# A minibinder against a rosid mitochondrial single-stranded DNA-binding protein

The target is a mitochondrial single-stranded DNA-binding protein from rosids, or possibly one domain of it: MAILVGKAGQTPLQKRLRSGRMVTLFSVGTGGIRNNRRPLDNEDPKEYANRSAVQWHRVTVYPENLGNIVMKHVSPGLSSVLYLEGNLETKIFTDPVTGLVRRIREVAIRRNGTFMIFFFHC

The starting design is a minibinder of 70 residues: GPRRFAPFLINGVRFMAEVPPPTNQSLAELIRIARRQVRRYRRTGSKRDAARAGRTLMLAVRAEEARRRQ

Predicted structure:
């Protein structure tokens, strides 16, 4: 099980899988590995520090009822903070045109997972 | 001043907990404690266990926010 504490980085969206199952997708930004990339010209130091310090995680919410709660309460424009506990999973896709195999890591929130939403700023 | 309370959801269920005072515990320690308390809440379903987990996670959220600013 993987644990994330952070903020949503994009508006959640719902997608129907081949199985017919509806899942909810979003990303969570946490503190991450320090980036030694140089600041861009004219970039203010706070923007540089924020950009270089954030690690993004793909999150998939498999229970439909919990995904609906995510759709209702999670937004980059809301200052909600999240605690997630889910399975660290790898999805494998083969591009049907190129044959390229792609490996995508996600935190999968399933029935054994936990999703917490805080409605305040520290 | 008055004590502050904050709402939170666990898997769609709404709870309230008192905002805890600051701590010097590390983010890693707070997450370990919170995981244990969340697991207990999932076994018992009690409001007391949810409130404990909520308070610990409020501290973890503060620690994560401070780390992101550095």

The site is a largely hydrophobic face of the target's β-strands and the adjoining edge. The binder's first strand pairs with that edge at target Phe115 and Ile117, while two binder helices cover the face, including target Ile3, Val5, Tyr83, Met116 and Phe118. All structures and binding outcomes here are computed predictions, not laboratory measurements. Each variant is made from the baseline, the best design up to that point.

## G54A

Binder Gly54, in the second helix, only grazes target Met116 and Phe118. With alanine, predicted affinity is essentially unchanged, and the baseline stays. Ala54 makes the same marginal contact, so there seems to be room for a methyl group but little reward for it.

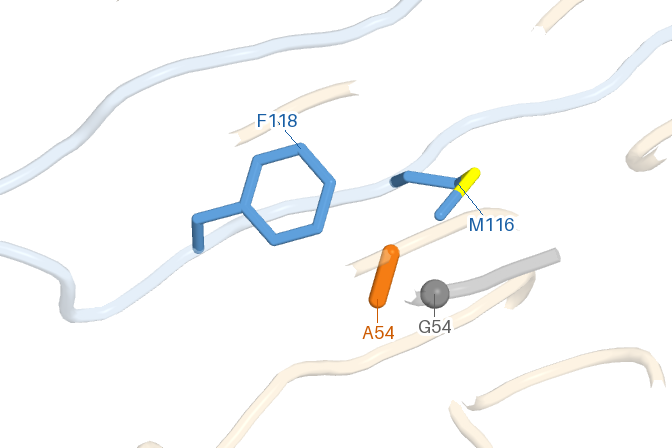
G54A beside target Met116 and Phe118, with the old side chain gray, the new one orange and target residues blue. The close-ups each come from a single predicted structure, whose polar contacts are dashed; only those that persist from model to model count as bonds in the text.

## L57R + R67K

In the binder's second helix, Leu57 rests on target Tyr83, Met116 and Phe118, and Arg67 hydrogen-bonds to the backbone of target Gly31. The pair is predicted to diminish binding and is set aside. Arg57 keeps the leucine's partners and adds target Val5, while Lys67 has no lasting contact. Placing a charge among hydrophobic groups is a plausible cost, though the lost hydrogen bond could also matter.

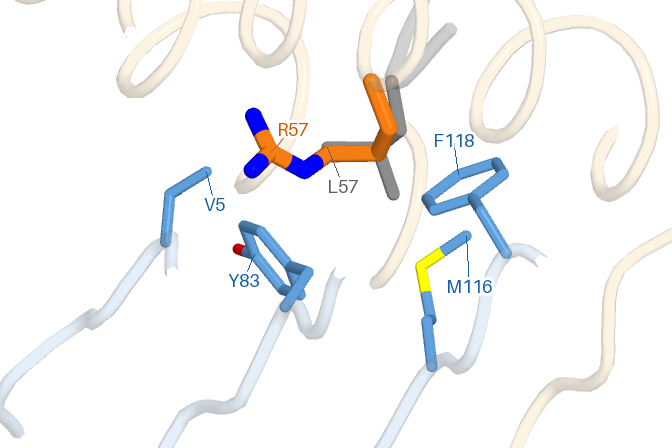
L57R among target Val5, Tyr83, Met116 and Phe118.

## L9F + G54Q

Binder Leu9 pairs its backbone with target Ile117 and lies against His73, Ile117 and Phe119; binder Gly54 sits near target Met116 and Phe118. This variant scores far below the baseline. It yields no reliable bound arrangement, so its contacts cannot be read. Both changes add bulk, and either might crowd the interface.

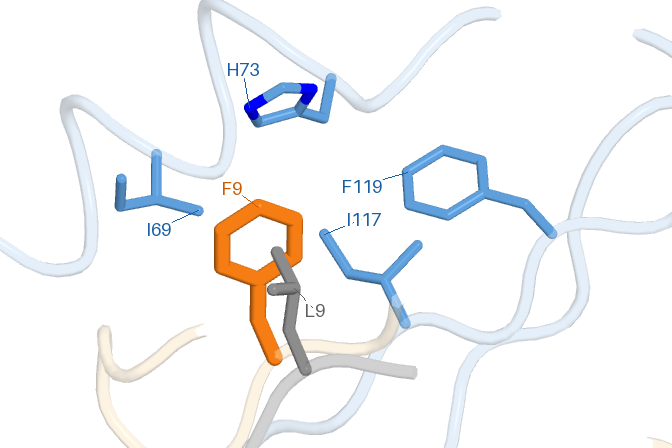
L9F with target Ile69, His73, Ile117 and Phe119.

## A51L

Ala51, in the binder's second helix, makes no persistent contact with the target. Leucine here is predicted to boost binding, and A51L enters the baseline. Leu51 also stays clear of the target, but binder Pro7 gains a backbone hydrogen bond with target Phe119, extending the strand pairing. The effect appears indirect, perhaps through packing within the binder.

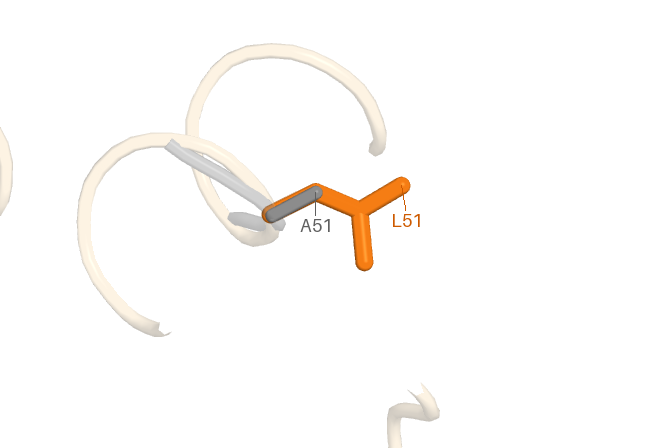
A51L, with no target residue near enough to be drawn.

## L9M

Binder Leu9 lies against target His73, Ile117 and Phe119. The methionine variant scores level with the baseline and is not kept. Met9 preserves the backbone pairing and the contacts with His73 and Phe119, giving up only the packing against Ile117. A flexible hydrophobic side chain of similar size seems an adequate substitute.

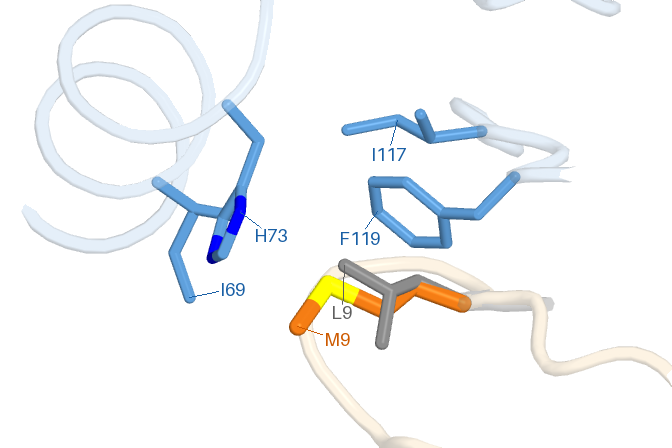
L9M with target Ile69, His73, Ile117 and Phe119.

## P7A + N11D

Binder Pro7 pairs with and leans on target Phe119. Binder Asn11, just beyond the strand, touches target Leu66 and hydrogen-bonds to the backbone of Gly113 and Phe115. Predicted affinity decreases sharply, and the baseline stands. Ala7 now pairs with target Phe120 and Asp11 with Met116, so the strand has slipped by one residue. Aspartate lacks the side-chain hydrogen-bond donor of asparagine, which may release the original register, but the proline change could contribute too.

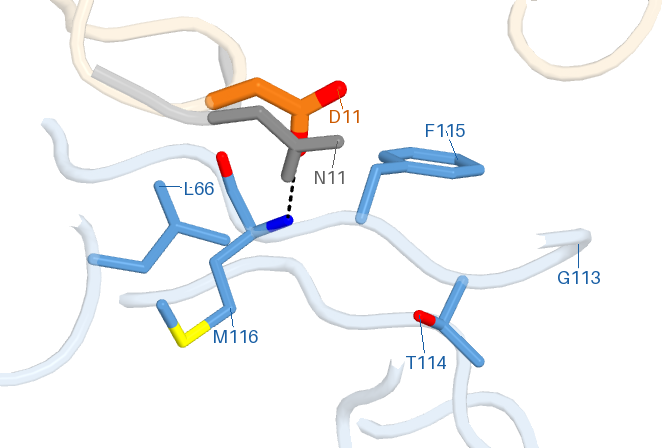
N11D near target Leu66, Gly113, Thr114, Phe115 and Met116.

## R39Y

Arg39, in the binder's first helix, forms a salt bridge with target Glu85. Tyrosine leaves predicted binding about the same and is not adopted. Tyr39 finds no stable partner, and binder Asn11 loses touch with target Leu66. The salt bridge apparently adds little, as is common for ion pairs that compete with water.

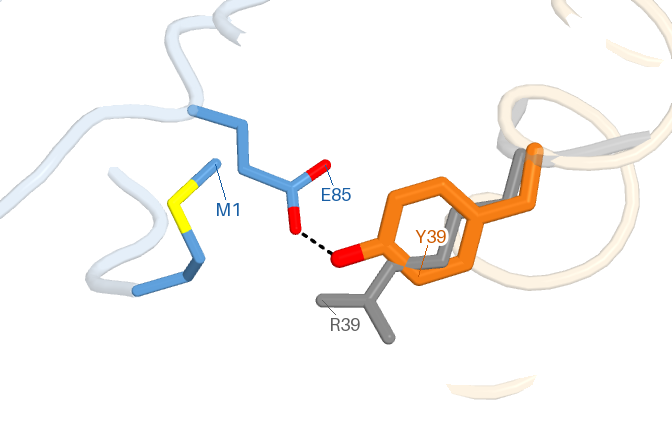
R39Y near target Met1 and Glu85.

## R42N

From the first helix, binder Arg42 hydrogen-bonds to the backbone of target Arg111 and Gly113. The asparagine variant is a poorer predicted binder, so arginine stays. Asn42 bonds to target Thr114 instead, and binder Asn11 loses its bond to Gly113. The short amide may leave this target loop less well held by both binder residues.

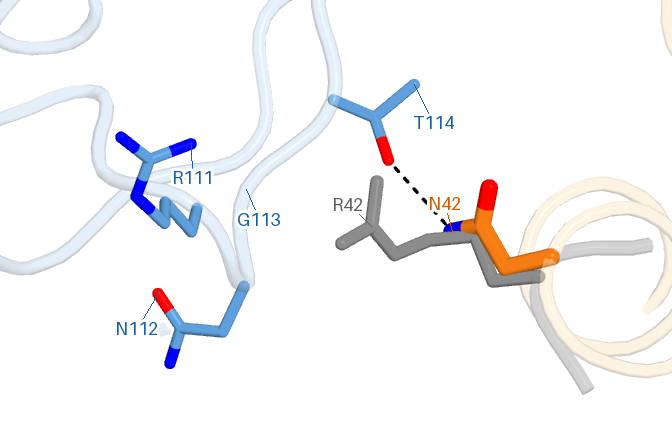
R42N beside target Arg111, Asn112, Gly113 and Thr114.

## L9I + R35E

Binder Leu9 contacts target His73, Ile117 and Phe119, while Arg35, in the first helix, lies on target Ile3 and forms a salt bridge with Glu85. Together the changes are predicted to destabilize the complex greatly, and neither is kept. Ile9 loses packing against Ile117, and Glu35 still touches Ile3 but brings a negative charge close to Glu85. Because Met9 loses the same packing harmlessly, repulsion is the likelier cause, although isoleucine's branching is not tested alone.

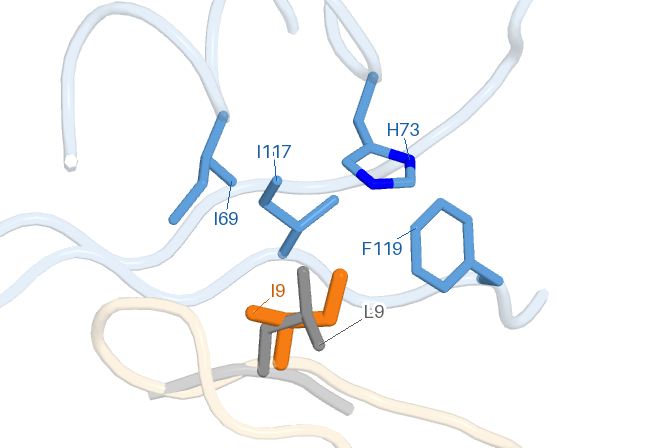
L9I with target Ile69, His73, Ile117 and Phe119.

## L27Y + G54L

Leu27, in the binder's first helix, has no regular target partner, and binder Gly54 skims target Met116 and Phe118. The result is a much poorer predicted binder, which is discarded. Tyr27 brushes target Val5, Leu54 brushes Met116, and binder Phe8 loses its contact with Met116. New contacts from binder Val38 to target Tyr83 and binder Arg68 to target Asn50 do not compensate. As with G54Q, bulk at position 54 is suspect but not isolated.

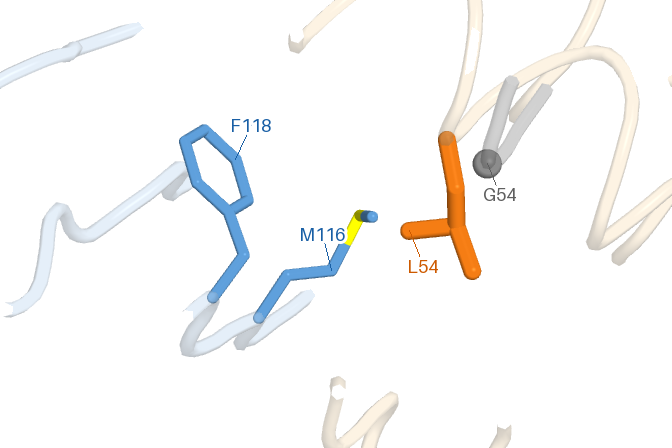
G54L beside target Met116 and Phe118.

## P7F + R67E

Binder Pro7 pairs with target Phe119, and binder Arg67 bonds to the backbone of target Gly31. Predicted affinity holds steady, and the baseline is retained. Phe7 keeps the pairing and reaches target His121, whereas Glu67 leaves Gly31 for a faint contact with target Arg34. Either both positions are tolerant or a gain offsets a loss.

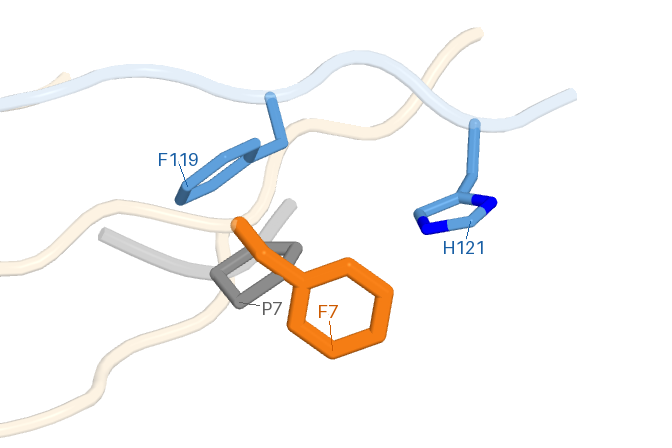
P7F beside target Phe119 and His121.

## F5Y + L57A

Phe5, in the binder's first strand, does not engage the target, while binder Leu57 sits on target Tyr83, Met116 and Phe118. The pair is predicted to stabilize the complex, and both changes join A51L in the baseline.

Tyr5 remains out of contact, and Ala57 keeps the leucine's partners. Binder Ala34 and Arg35 gain contacts with target Tyr83, and binder Val61 reaches target Val5, although binder Phe8 leaves Met116. A smaller residue at 57 may let both helices settle closer, but a contribution from Tyr5 cannot be excluded.

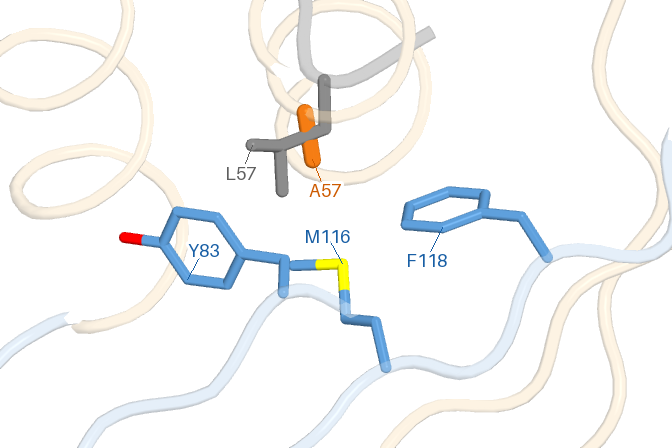
L57A against target Tyr83, Met116 and Phe118.

## R42H

In this baseline, binder Arg42 bonds to target Thr114 and the backbone of Arg111 and Gly113, and touches Asn112. Histidine scores about the same and is not carried forward. His42 retains only the bond to Thr114. Asn42 makes that bond too yet fares worse, so direct contacts do not explain the difference. It may reflect the altered baseline, or the survival here of binder Asn11's bond to Gly113.

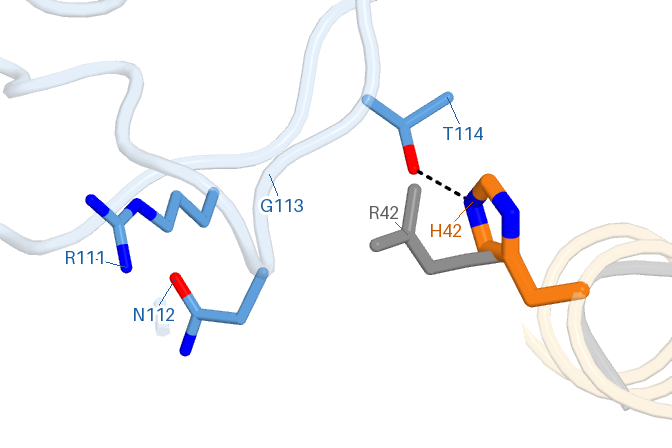
R42H beside target Arg111, Asn112, Gly113 and Thr114.

## P7I + V61I

Binder Pro7 lies on target Phe119, and Val61, in the second helix, nestles among target Val5, Val81, Phe118 and Phe120. No clear difference in binding is predicted, so the baseline stays. Ile7 keeps the backbone pairing and adds target His121. Ile61 loses Phe120, which binder Val19 now touches. The hydrophobic contacts seem to be redistributed without net benefit.

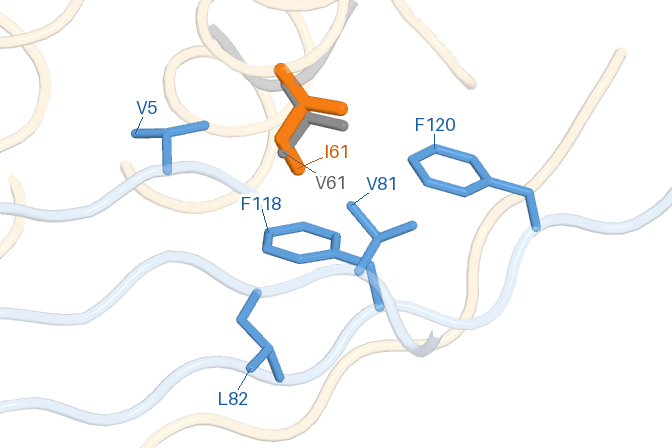
V61I among target Val5, Val81, Leu82, Phe118 and Phe120.

## R67K

Binder Arg67 by now makes only glancing contact with target Gly31. Lysine is predicted to be neutral and is not retained. Lys67 skims target Gly31 and Gly32, and binder Arg68 gains contact with target Val54. This points to L57R as the liability in L57R + R67K, with the caveat that Arg67 has a hydrogen bond to lose in that earlier baseline.

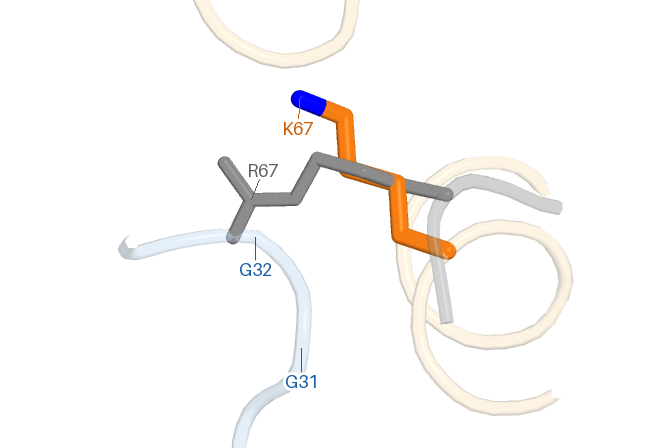
R67K near target Gly31 and Gly32.

## R39F

Binder Arg39 now scarcely reaches target Glu85. The phenylalanine variant scores on a par with the baseline, which remains in place. Phe39 makes no consistent contact, though binder Val38 now touches Glu85. The ring apparently finds no hydrophobic surface to cover.

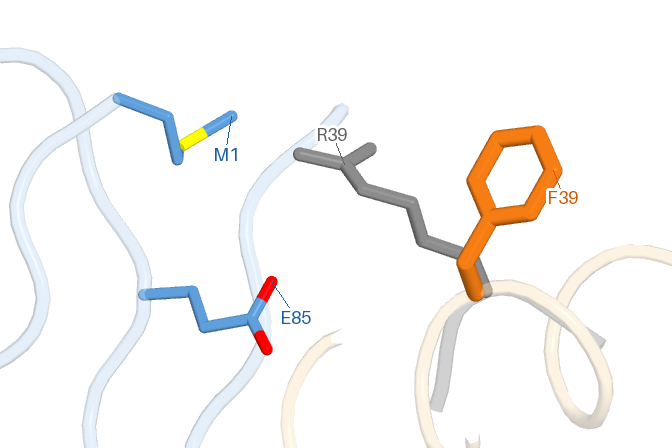
R39F near target Met1 and Glu85.

## I10M

Ile10, in the binder's pairing strand, presses against target Met116. Methionine is predicted to diminish binding severely and is rejected. The binder shifts on the target, and Met10 meets target Leu66 and Ile69 instead. Binder Pro7 loses its pairing with target Phe119, and binder Phe8 leaves Phe118, while binder Arg14 and Met16 move onto target Phe119 and His121, respectively. Isoleucine's β-branched shape favors strands and probably holds this one in place better than flexible methionine does.

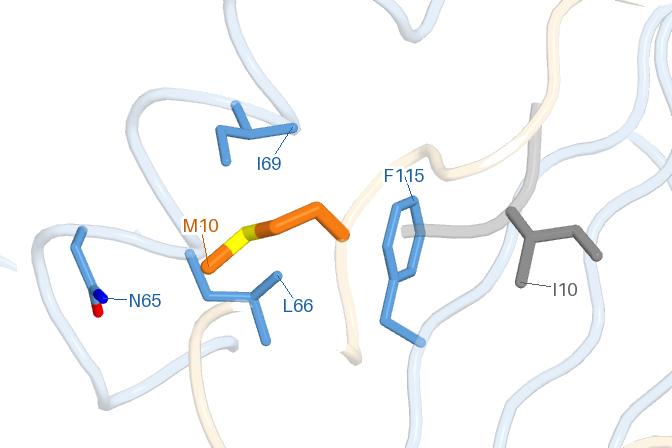
I10M, with the old binder laid onto the new pose, near target Asn65, Leu66, Ile69 and Phe115.

## R39N

This change puts a small polar residue in place of binder Arg39, at the fringe of target Glu85. Predicted affinity neither increases nor decreases appreciably, and arginine remains. Asn39 has no settled target contact. With tyrosine, phenylalanine and asparagine all tolerated, the position appears peripheral.

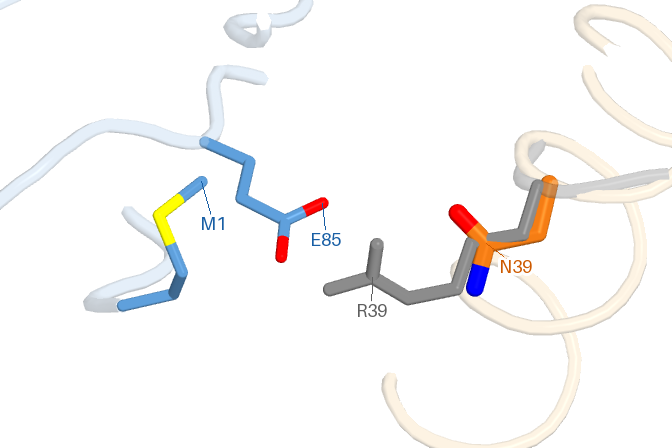
R39N near target Met1 and Glu85.

## R35K + R68K

Binder Arg35 touches target Ile3, bonds through its backbone to Tyr83 and forms a salt bridge with Glu85. Binder Arg68, at the end of the second helix, lies against target Thr30, Gly31 and the similarly charged Lys7. The variant matches the baseline in predicted binding and is not adopted. Lys35 loses only the salt bridge, while Lys68 leaves Lys7 and bonds to the backbone of target Gly29. The bridge may be dispensable, or relief of repulsion may balance its loss.

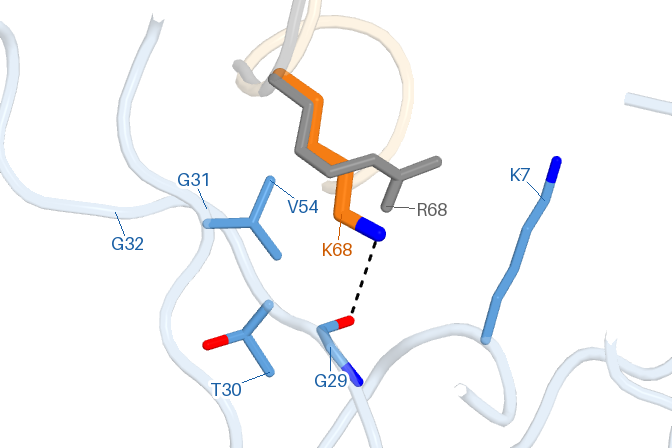
R68K near target Lys7, Gly29, Thr30, Gly31, Gly32 and Val54.

## The resulting design: F5Y + A51L + L57A

The best design overall carries three changes: GPRRYAPFLINGVRFMAEVPPPTNQSLAELIRIARRQVRRYRRTGSKRDALRAGRTAMLAVRAEEARRRQ

It scores far above the starting design, and its interface is predicted with confidence.

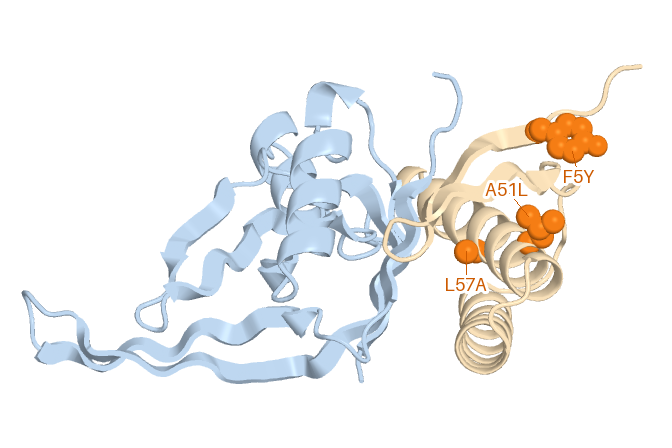
The whole complex, with the target pale blue, the binder pale orange and the side chains changed by F5Y, A51L and L57A as orange spheres.

## What this target asks of a binder

The predictions favor a binder strand paired in register with target Phe115, Ile117 and Phe119. On the binder, they favor β-branched Ile10 against target Met116, an asparagine at 11 to bond with the target backbone, and leucine or methionine at 9. Position 7 keeps its pairing as proline, phenylalanine or isoleucine.

Over the hydrophobic face, the favored design uses binder Ile31, Ala34, Met58 and Val61, with little bulk at 54 and 57. Ala57 is supported only in combination with Tyr5, while Leu51 helps without touching the target. At the rim, the predictions favor arginine or lysine at binder position 35, near target Glu85, and arginine or histidine at 42, beside target Thr114. Binder positions 39 and 67 appear permissive.

The clearest changes to avoid are I10M and R42N, each predicted to diminish binding on its own. Paired changes also cast suspicion on a large residue at 54, phenylalanine at 9, a positive charge at 57 and a negative charge at 11 or 35.